# Mutating a nanobody against a Pseudomonas DUF3828 protein

The target is a DUF3828 domain-containing protein from Pseudomonas.

Target sequence: MRLHKKVYQALCLSALGLVLLGCSDKASTPQATVKQLADWYLKNGFKEGYSALFNIDDAKPLFDPAIIRLLGQAEAERDRQIKAHPEDKPPFVDNMFITGFQDRVDRYRITDTHQWGEIAHSQLAWSTLGDSTFNDTKVLLRKTPEGWRITDIIYDENHPAHRLTEALKIDR

Starting nanobody, the initial reference (numbered sequentially along the chain): EVQLVESGGGQVETGGSLRLSCQASGSLSSLLLVAWFRQRPGKEREFVATIGSGLGITTYGSSVKGRFTISRDNAKSTVYLQMNSLKPEDTAVYYCYALRFRSKSWGQGTQVTVSS

Predicted structure:
């Protein structure tokens, strides 16, 4: 009992050079959610090939519950196809549902974040190894009691119907 | 540029209902989201509700959650705001808002007046 109370107090102290995530203002901003997604993707999207959906569990809390359901459905369909058709390329193994393209990325920029009460949108731009150009995406977010959650990612200004919520749909 | 036309405003008694409409000049699928905002007398414009163009994920401002419902009809390029259990504090000009990848558009607004 007293240990848990003492731990909560220590987690809230940031002035001593220890930043505690539970009390950080960074955890309460749209930019912080987008940064966490981008950092997760650089770290985990390319473990043993193109593996974002295989490593998605740590990133799920960054998404709206409706997106988490789509991620779960995509995982289940991928696994079903692996079992049923082991010599075929299964769906959802190419990371395109994060960035809209297949190339490995090594950098990102978060630019142009706008917040309107309980909704926000942010520009997230990706760059590939050895490339000086960035590819913009638009991340949509809403505020929940657990923090800002991603509700969609639009990969391309010229094809706004190409987005996370379409990329995760299962074909019959 | 997207044109947005609101309709359905008017006067209603406390406890009544209204449905606002926002018709967009193009396909709703070309938009990232559509939202309703309102401006109460003497107040800043505030967020009311939004619907995303993908799955139709909705978000509501805390003062309207449980009473208002946002929805869309893609065939008519129209977004609706169903307002139930109206209160005098819901009296405002209601604005439709649409987001595109690099731009945003506002409607001209429609007045809602809730009498005691």
């Amino acid at each position: 009992m007293r240990l848990h109370k003492k731990v909560y107090q220590a987690l809230c102290l940031s002035a001593l050079g220890l930043v505690l995530l539970g009390c950080s203002d960074k955890a309460s901003t749209p930019q912080a959610t987008v940064k966490q997604l981008a950092d997760w993707y650089l770290k985990n999207g390319f473990k043993e090939g193109y593996s974002a959906l295989f490593n998605i569990d740590d990133a799920k809390p960054l998404f709206d519950p409706a997106i988490i359901r789509l991620l779960g459905q995509a995982e289940a369909e991928r696994d079903r196809q692996i079992k049923a058709h082991p010599e075929d390329k299964p769906p959802f193994v190419d990371n395109m549902f994060i960035t809209g393209f297949q190339d490995r990325v090594d950098r990102y920029r978060i630019t142009d974040t706008h917040q309107w009460g309980e909704i926000a949108h942010s520009q997230l731009a990706w760059s590939t190894l050895g490339d000086s150009t960035f590819n913009d995406t638009k991340v949509l977010l809403r505020k929940t009691p657990e923090g800002w959650r991603i509700t969609d990612i639009i990969y391309d200004e010229n094809h706004p119907a190409h987005r996370l919520t379409e990329a995760l749909k299962i074909d019959r | 540029e997207v044109q947005l036309v609101e309709s359905g405003g008017g006067q209603v008694e406390t406890g009544g209902s209204l449905r606002l409409s926002c018709q967009a000049s193009g396909s709703l699928s070309s938009l990232l989201l559509v939202a309703w905002f309102r401006q109460r007398p003497g107040k800043e414009r505030e967020f009311v509700a939004t619907i995303g163009s993908g799955l139709g994920i909705t978000t509501y401002g805390s003062s309207v959650k449980g009473r208002f419902t946002i929805s869309r009809d893609n065939a008519k390029s129209t977004v609706y705001l169903q307002m139930n259990s109206l209160k005098p504090e819901d009296t405002a000009v209601y604005y439709c808002y649409a987001l595109r990848f690099r731009s945003k558009s506002w409607g001209q607004g429609t007045q809602v007046t809730v009498s005691s």

All structures and effects here come from comparing computer predictions, and none is measured.

## 1. Leu32Trp

Q: The binder's Leu32, in CDR1, rests against the target's Lys138, Leu140 and Ile154. Is the Leu32Trp design expected to keep, gain or lose binding?

A: It is likely to lose a great deal, and it cannot be placed reliably on the target. Tryptophan is probably too bulky for this patch of strands.

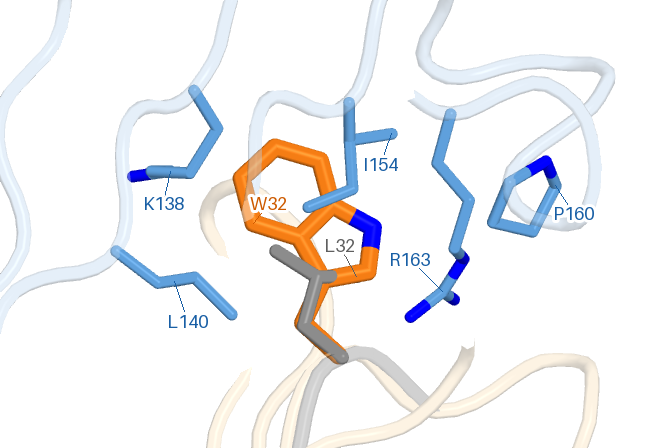
Leu32Trp laid onto the reference pose near Lys138, Leu140 and Ile154, with the old side chain gray, the new one orange and target residues blue. In every panel, a dashed line is a polar contact in that particular model; the discussion ignores those that don't recur across predictions.

## 2. Thr59Phe

Q: Thr59, in CDR2, touches the target's Ile119 and Arg142. Does Thr59Phe reduce the binder's predicted hold?

A: Yes, the modelled hold is reduced. The ring keeps Arg142 and reaches the target's Asp64 and Thr151, but leaves Ile119. The binder's Ser53 gains a hydrogen bond to target Arg163, while its Thr50 and Ile57 lose Ile119 and Thr151, respectively. The larger side chain seems to unseat its neighbors.

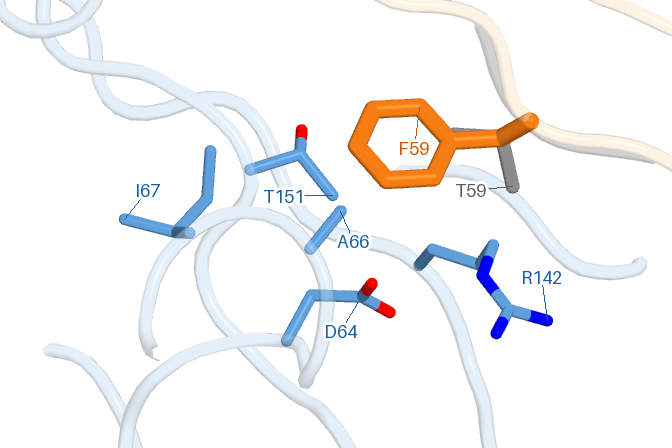
Thr59Phe near the target's Asp64, Arg142 and Thr151, with the old binder laid onto the new pose.

## 3. Phe101Tyr

Q: Phe101, in CDR3, lies against the target's Asp136, Thr137, Lys138, Ile154, Asp156 and Glu157, and its backbone hydrogen-bonds to Lys138. Does Phe101Tyr leave predicted affinity intact?

A: No, predicted affinity drops sharply. Tyrosine keeps the backbone bond but loses Asp136 and Thr137. Target Arg163 also trades its hydrogen bond with the binder's Leu31 backbone for one with Ser53. The added hydroxyl may keep the ring from settling in.

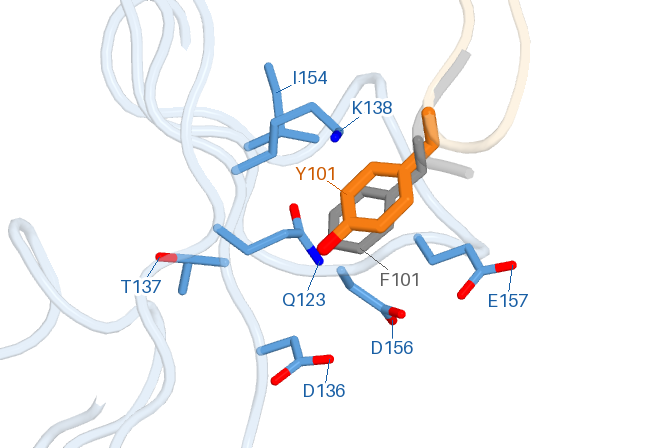
Phe101Tyr among the target's Asp136, Thr137, Lys138 and Ile154.

## 4. Arg100Leu

Q: Arg100, in CDR3, has no lasting contact with the target. What does Arg100Leu do to predicted binding?

A: It enhances predicted binding, and this design becomes the reference. Leucine makes no lasting contact either, so the contacts do not explain the gain. An indirect effect on the loop's shape or charge is possible.

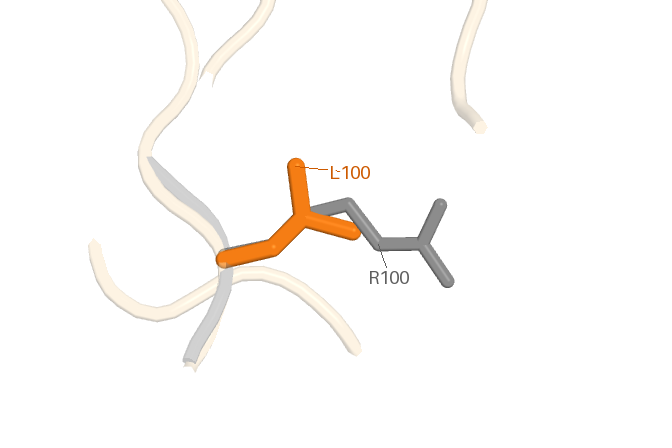
Arg100Leu, with no target residue close enough to draw.

## 5. Phe101Leu

Q: The binder's Phe101 spans target residues from two strands and a loop, including Lys138, Ile154 and Glu157. Does Phe101Leu improve predicted binding?

A: No, the design is predicted to bind far worse, and its position on the target is uncertain. Leucine is hydrophobic too, but it probably cannot cover the surface that a flat ring does.

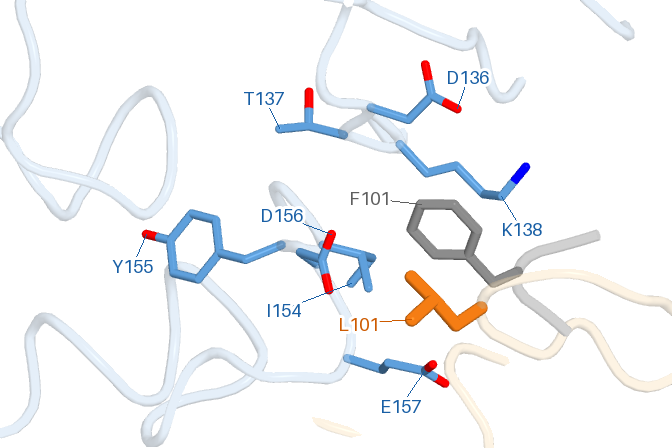
Phe101Leu near the target's Lys138, Ile154, Asp156 and Glu157.

## 6. Phe101Pro

Q: Phe101 meets target Lys138 with both close packing and a backbone hydrogen bond. Is the Phe101Pro design expected to hold on as well as the reference?

A: No, its predicted hold is much weaker, with no dependable bound arrangement. Proline removes the aromatic ring, restricts the backbone and lacks an amide hydrogen, any of which could matter here.

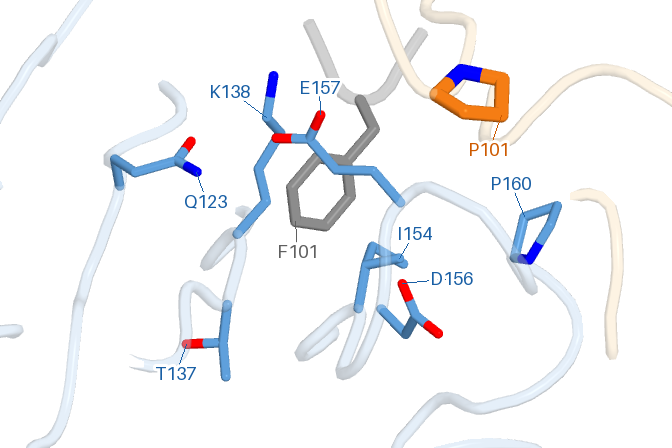
Phe101Pro near the target's Thr137, Lys138 and Ile154.

## 7. Ser53Thr

Q: Ser53, in CDR2, only grazes Arg163 in a target loop. Should we expect Ser53Thr to keep, gain or lose binding?

A: It is likely to gain binding, and it joins Arg100Leu in the reference. Thr53 hydrogen-bonds to Arg163, while the binder's Ser29 backbone gives up its bond to that residue. Threonine's branched side chain may hold the hydroxyl in a more useful orientation.

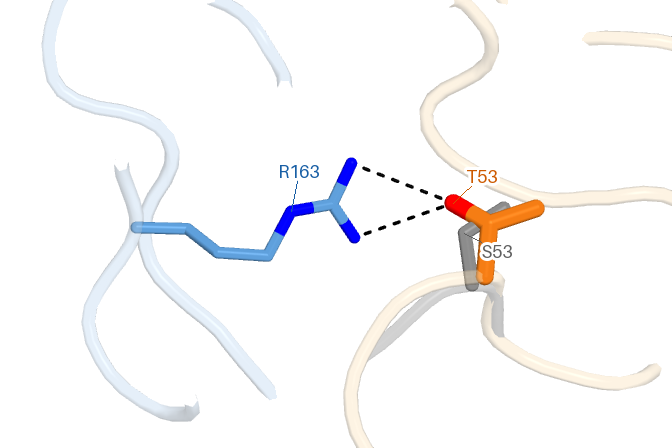
Ser53Thr beside the target's Arg163.

## 8. Phe101Lys

Q: The target residues touching Phe101 include the acidic Asp136, Asp156 and Glu157. Does Phe101Lys weaken the predicted hold?

A: Yes, the modelled hold is greatly reduced, and no trustworthy complex emerges. A positive charge apparently cannot replace the ring's packing, and it may also be repelled by the target's Lys138.

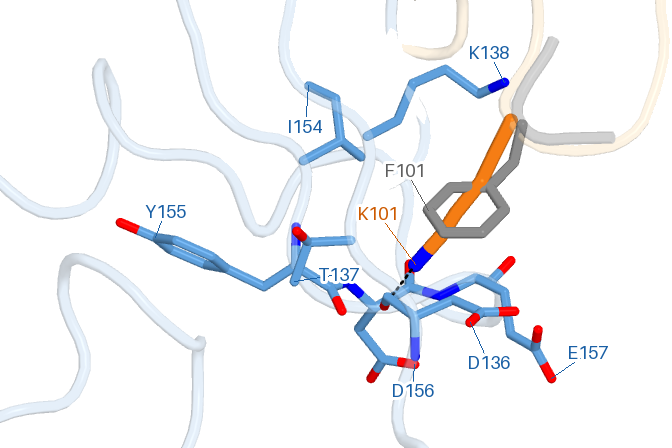
Phe101Lys near the target's Asp136, Lys138, Asp156 and Glu157.

## 9. Phe101Trp

Q: Phe101 covers the target from Asp136 and Thr137 across to Ile154 and Glu157. Does predicted affinity survive Phe101Trp?

A: No, predicted affinity drops, though less steeply than with the earlier replacements here. Tryptophan touches the same target residues and adds Tyr155, but the backbone bond to Lys138 disappears, as does the salt bridge from the binder's Arg102 to Asp136. The larger ring probably preserves packing while displacing the loop.

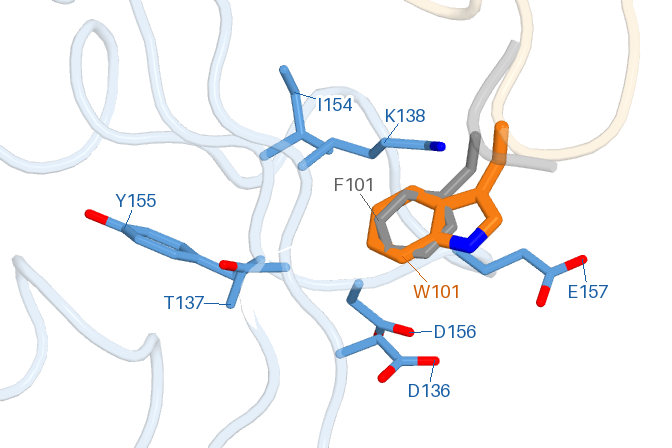
Phe101Trp among the target's Asp136, Lys138, Ile154 and Tyr155.

## 10. Leu55Asp

Q: Leu55, in CDR2, sits against Ala66, Leu70 and Thr165 on the target's helices. How does Leu55Asp affect predicted binding?

A: It severely impairs predicted binding. Aspartate retains only Thr165. Elsewhere, the binder's Leu32, Ile57 and Thr59 lose the target's Leu140, Asp64 and Glu118, respectively. A short, charged side chain likely suits this largely nonpolar patch poorly.

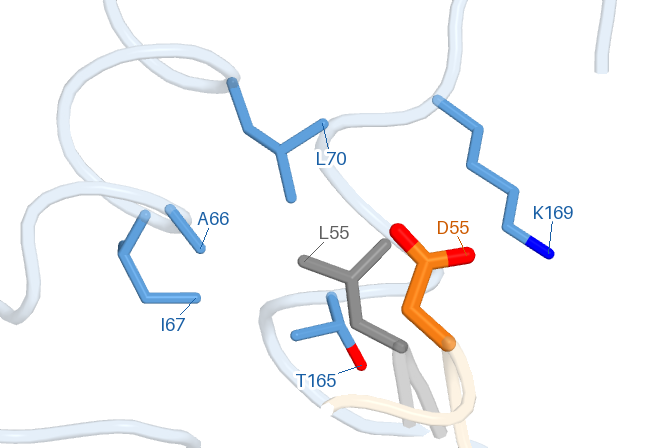
Leu55Asp near the target's Ala66, Leu70 and Thr165.

## 11. Phe101Met

Q: Phe101 contacts the target's hydrophobic Ile154 as well as the polar residues around it. Is Phe101Met predicted to bind better?

A: No, predicted binding is far worse. Methionine keeps the backbone bond to Lys138 and most of the contacts, but loses Ile154. A thin, flexible chain seems a poor substitute for a broad, rigid ring.

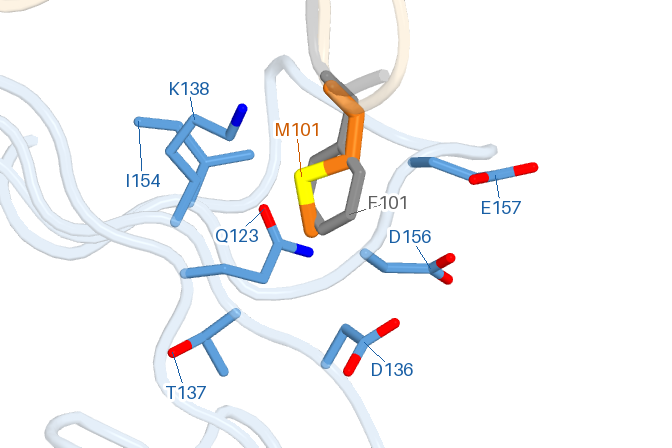
Phe101Met among the target's Lys138, Ile154, Asp156 and Glu157.

## 12. Leu99Lys

Q: Leu99, in CDR3, leans on His121 in a target strand. Is the Leu99Lys design expected to hold on as well as before?

A: No, it is predicted to hold far less well, and its placement becomes unreliable. The likely cost is putting a charged group where a nonpolar side chain met the histidine.

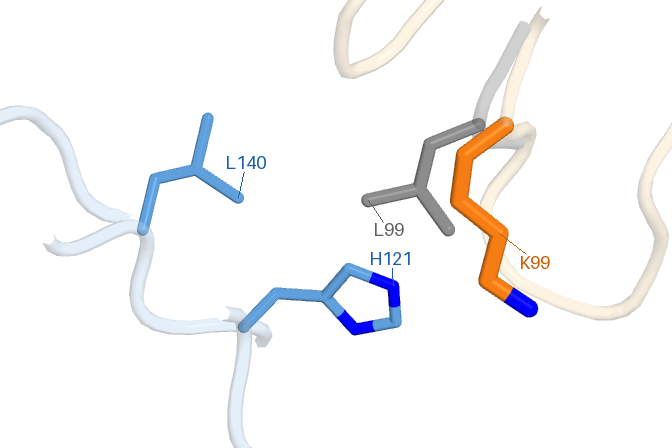
Leu99Lys near the target's His121 and Leu140.

## 13. Leu33Glu

Q: Leu33, in CDR1, touches the target's Leu140. Is Leu33Glu expected to keep, gain or lose binding?

A: It is likely to keep about the same binding, so the reference retains leucine. Glutamate only brushes the target's Ile119 and Leu140, which suggests that the original contact contributes little.

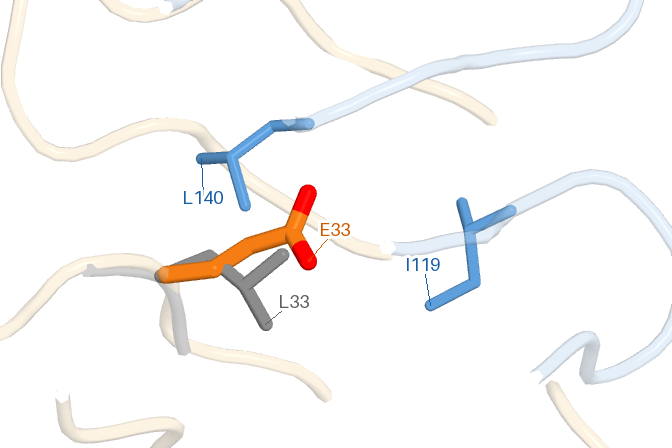
Leu33Glu near the target's Ile119 and Leu140.

## 14. Phe101Asn

Q: Many of Phe101's target partners, such as Asp136, Thr137 and Asp156, can form hydrogen bonds. Does Phe101Asn loosen the predicted hold?

A: Yes, the modelled hold is much looser, with no convincing fit to the target. A small polar amide probably leaves much of the ring's space unfilled.

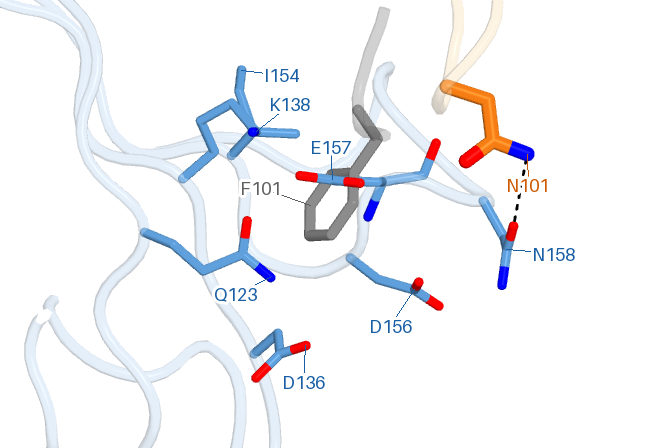
Phe101Asn near the target's Asp136, Lys138 and Asp156.

## 15. Phe101His

Q: Phe101 sets an aromatic ring against the target's Lys138, Ile154 and their neighbors. Does Phe101His leave predicted affinity intact?

A: No, predicted affinity falls steeply, and the bound position is in doubt. Histidine is aromatic but smaller and more polar, so the site appears sensitive to both size and polarity.

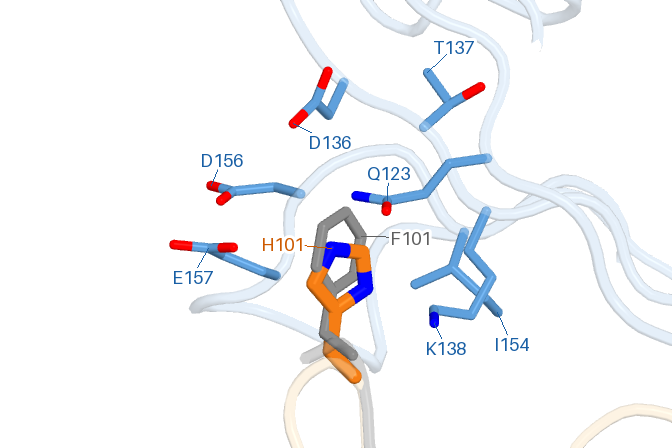
Phe101His near the target's Lys138, Ile154 and Glu157.

## 16. Leu99Gln

Q: Leu99 makes a nonpolar contact with target His121. What is Leu99Gln predicted to do to binding?

A: It strongly impairs predicted binding. Yet glutamine still touches His121 and adds a hydrogen bond to it, and the binder's Tyr97 gains contact with target Trp116. These contacts do not explain the loss, but together with lysine the result suggests that this position prefers a hydrophobic residue.

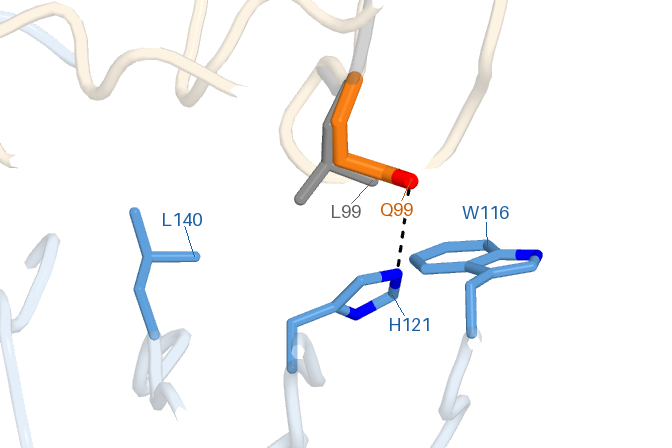
Leu99Gln near the target's Trp116, His121 and Leu140.

## 17. Ser30Thr

Q: Ser30, in CDR1, lightly touches Pro160 in a target loop. Does Ser30Thr raise predicted binding?

A: No, predicted binding stays about the same, and the reference keeps serine. Threonine's contact with Pro160 is just as faint, so the extra methyl group seems to find little to engage.

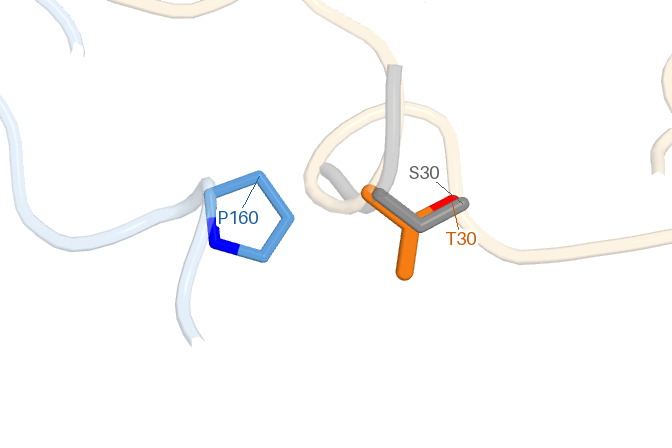
Ser30Thr beside the target's Pro160.

## 18. Gly52Glu

Q: Gly52, in CDR2, has no persistent contact with the target. Is the Gly52Glu design expected to hold on as well as the reference?

A: Yes, its predicted hold is even better, and it becomes the reference. Glutamate lies against the target's Leu140 and Thr151 and hydrogen-bonds to Thr151. Target Arg142 gains contact with the binder's Ile57 and a hydrogen bond with the Thr58 backbone, and binder Arg102 now also presses against Asp136. The binder's Leu33, Leu55 and Ile57 lose Leu140, Ala66 and Asp64, respectively. Filling the space and forming new bonds apparently outweigh those losses and the nearby negative charge of target Asp152.

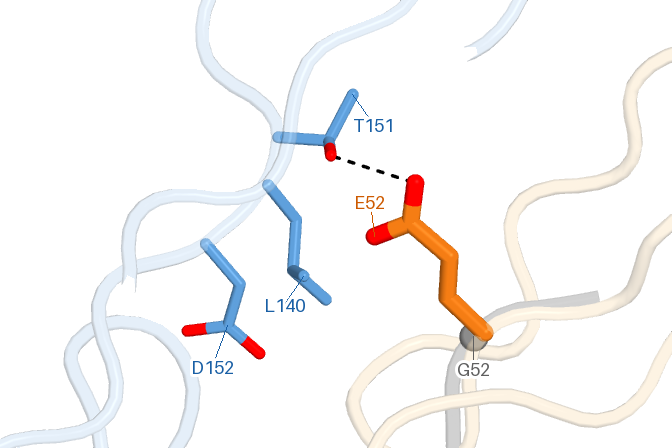
Gly52Glu beside the target's Leu140, Thr151 and Asp152.

## What this target favors

The best design combines Gly52Glu, Ser53Thr and Arg100Leu. It has a confidently modelled interface and is predicted to bind far better than the starting nanobody.

Final sequence: EVQLVESGGGQVETGGSLRLSCQASGSLSSLLLVAWFRQRPGKEREFVATIETGLGITTYGSSVKGRFTISRDNAKSTVYLQMNSLKPEDTAVYYCYALLFRSKSWGQGTQVTVSS

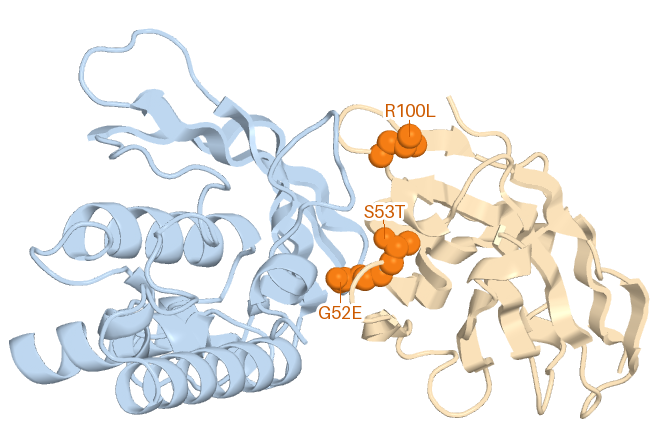
The final complex, with the target pale blue, the binder pale orange and the side chains that differ from the start as orange spheres.

In CDR3, the predictions favor phenylalanine at binder position 101, against the target's Lys138, Ile154 and surrounding residues. Every replacement tried there does worse, with tryptophan the least damaging. They also favor leucine at 32 on the target's strands, at 55 on its helices and at 99 against its His121. Leucine beats arginine at 100, for reasons the contacts do not reveal.

In CDR2, the predictions favor polar side chains that reach a hydrogen-bonding partner: glutamate at 52 for target Thr151 and threonine at 53 for target Arg163. The binder's Arg102 forms salt bridges with Asp136 and Glu157, and its framework Phe37 and Phe47 meet Trp116, although none of these is tested by mutation.

Binder positions 30 and 33 tolerate the mutations tried. The predictions argue against bulky rings at 32 and 59, a negative charge at 55, and polar or charged side chains at 99, even one that adds a hydrogen bond.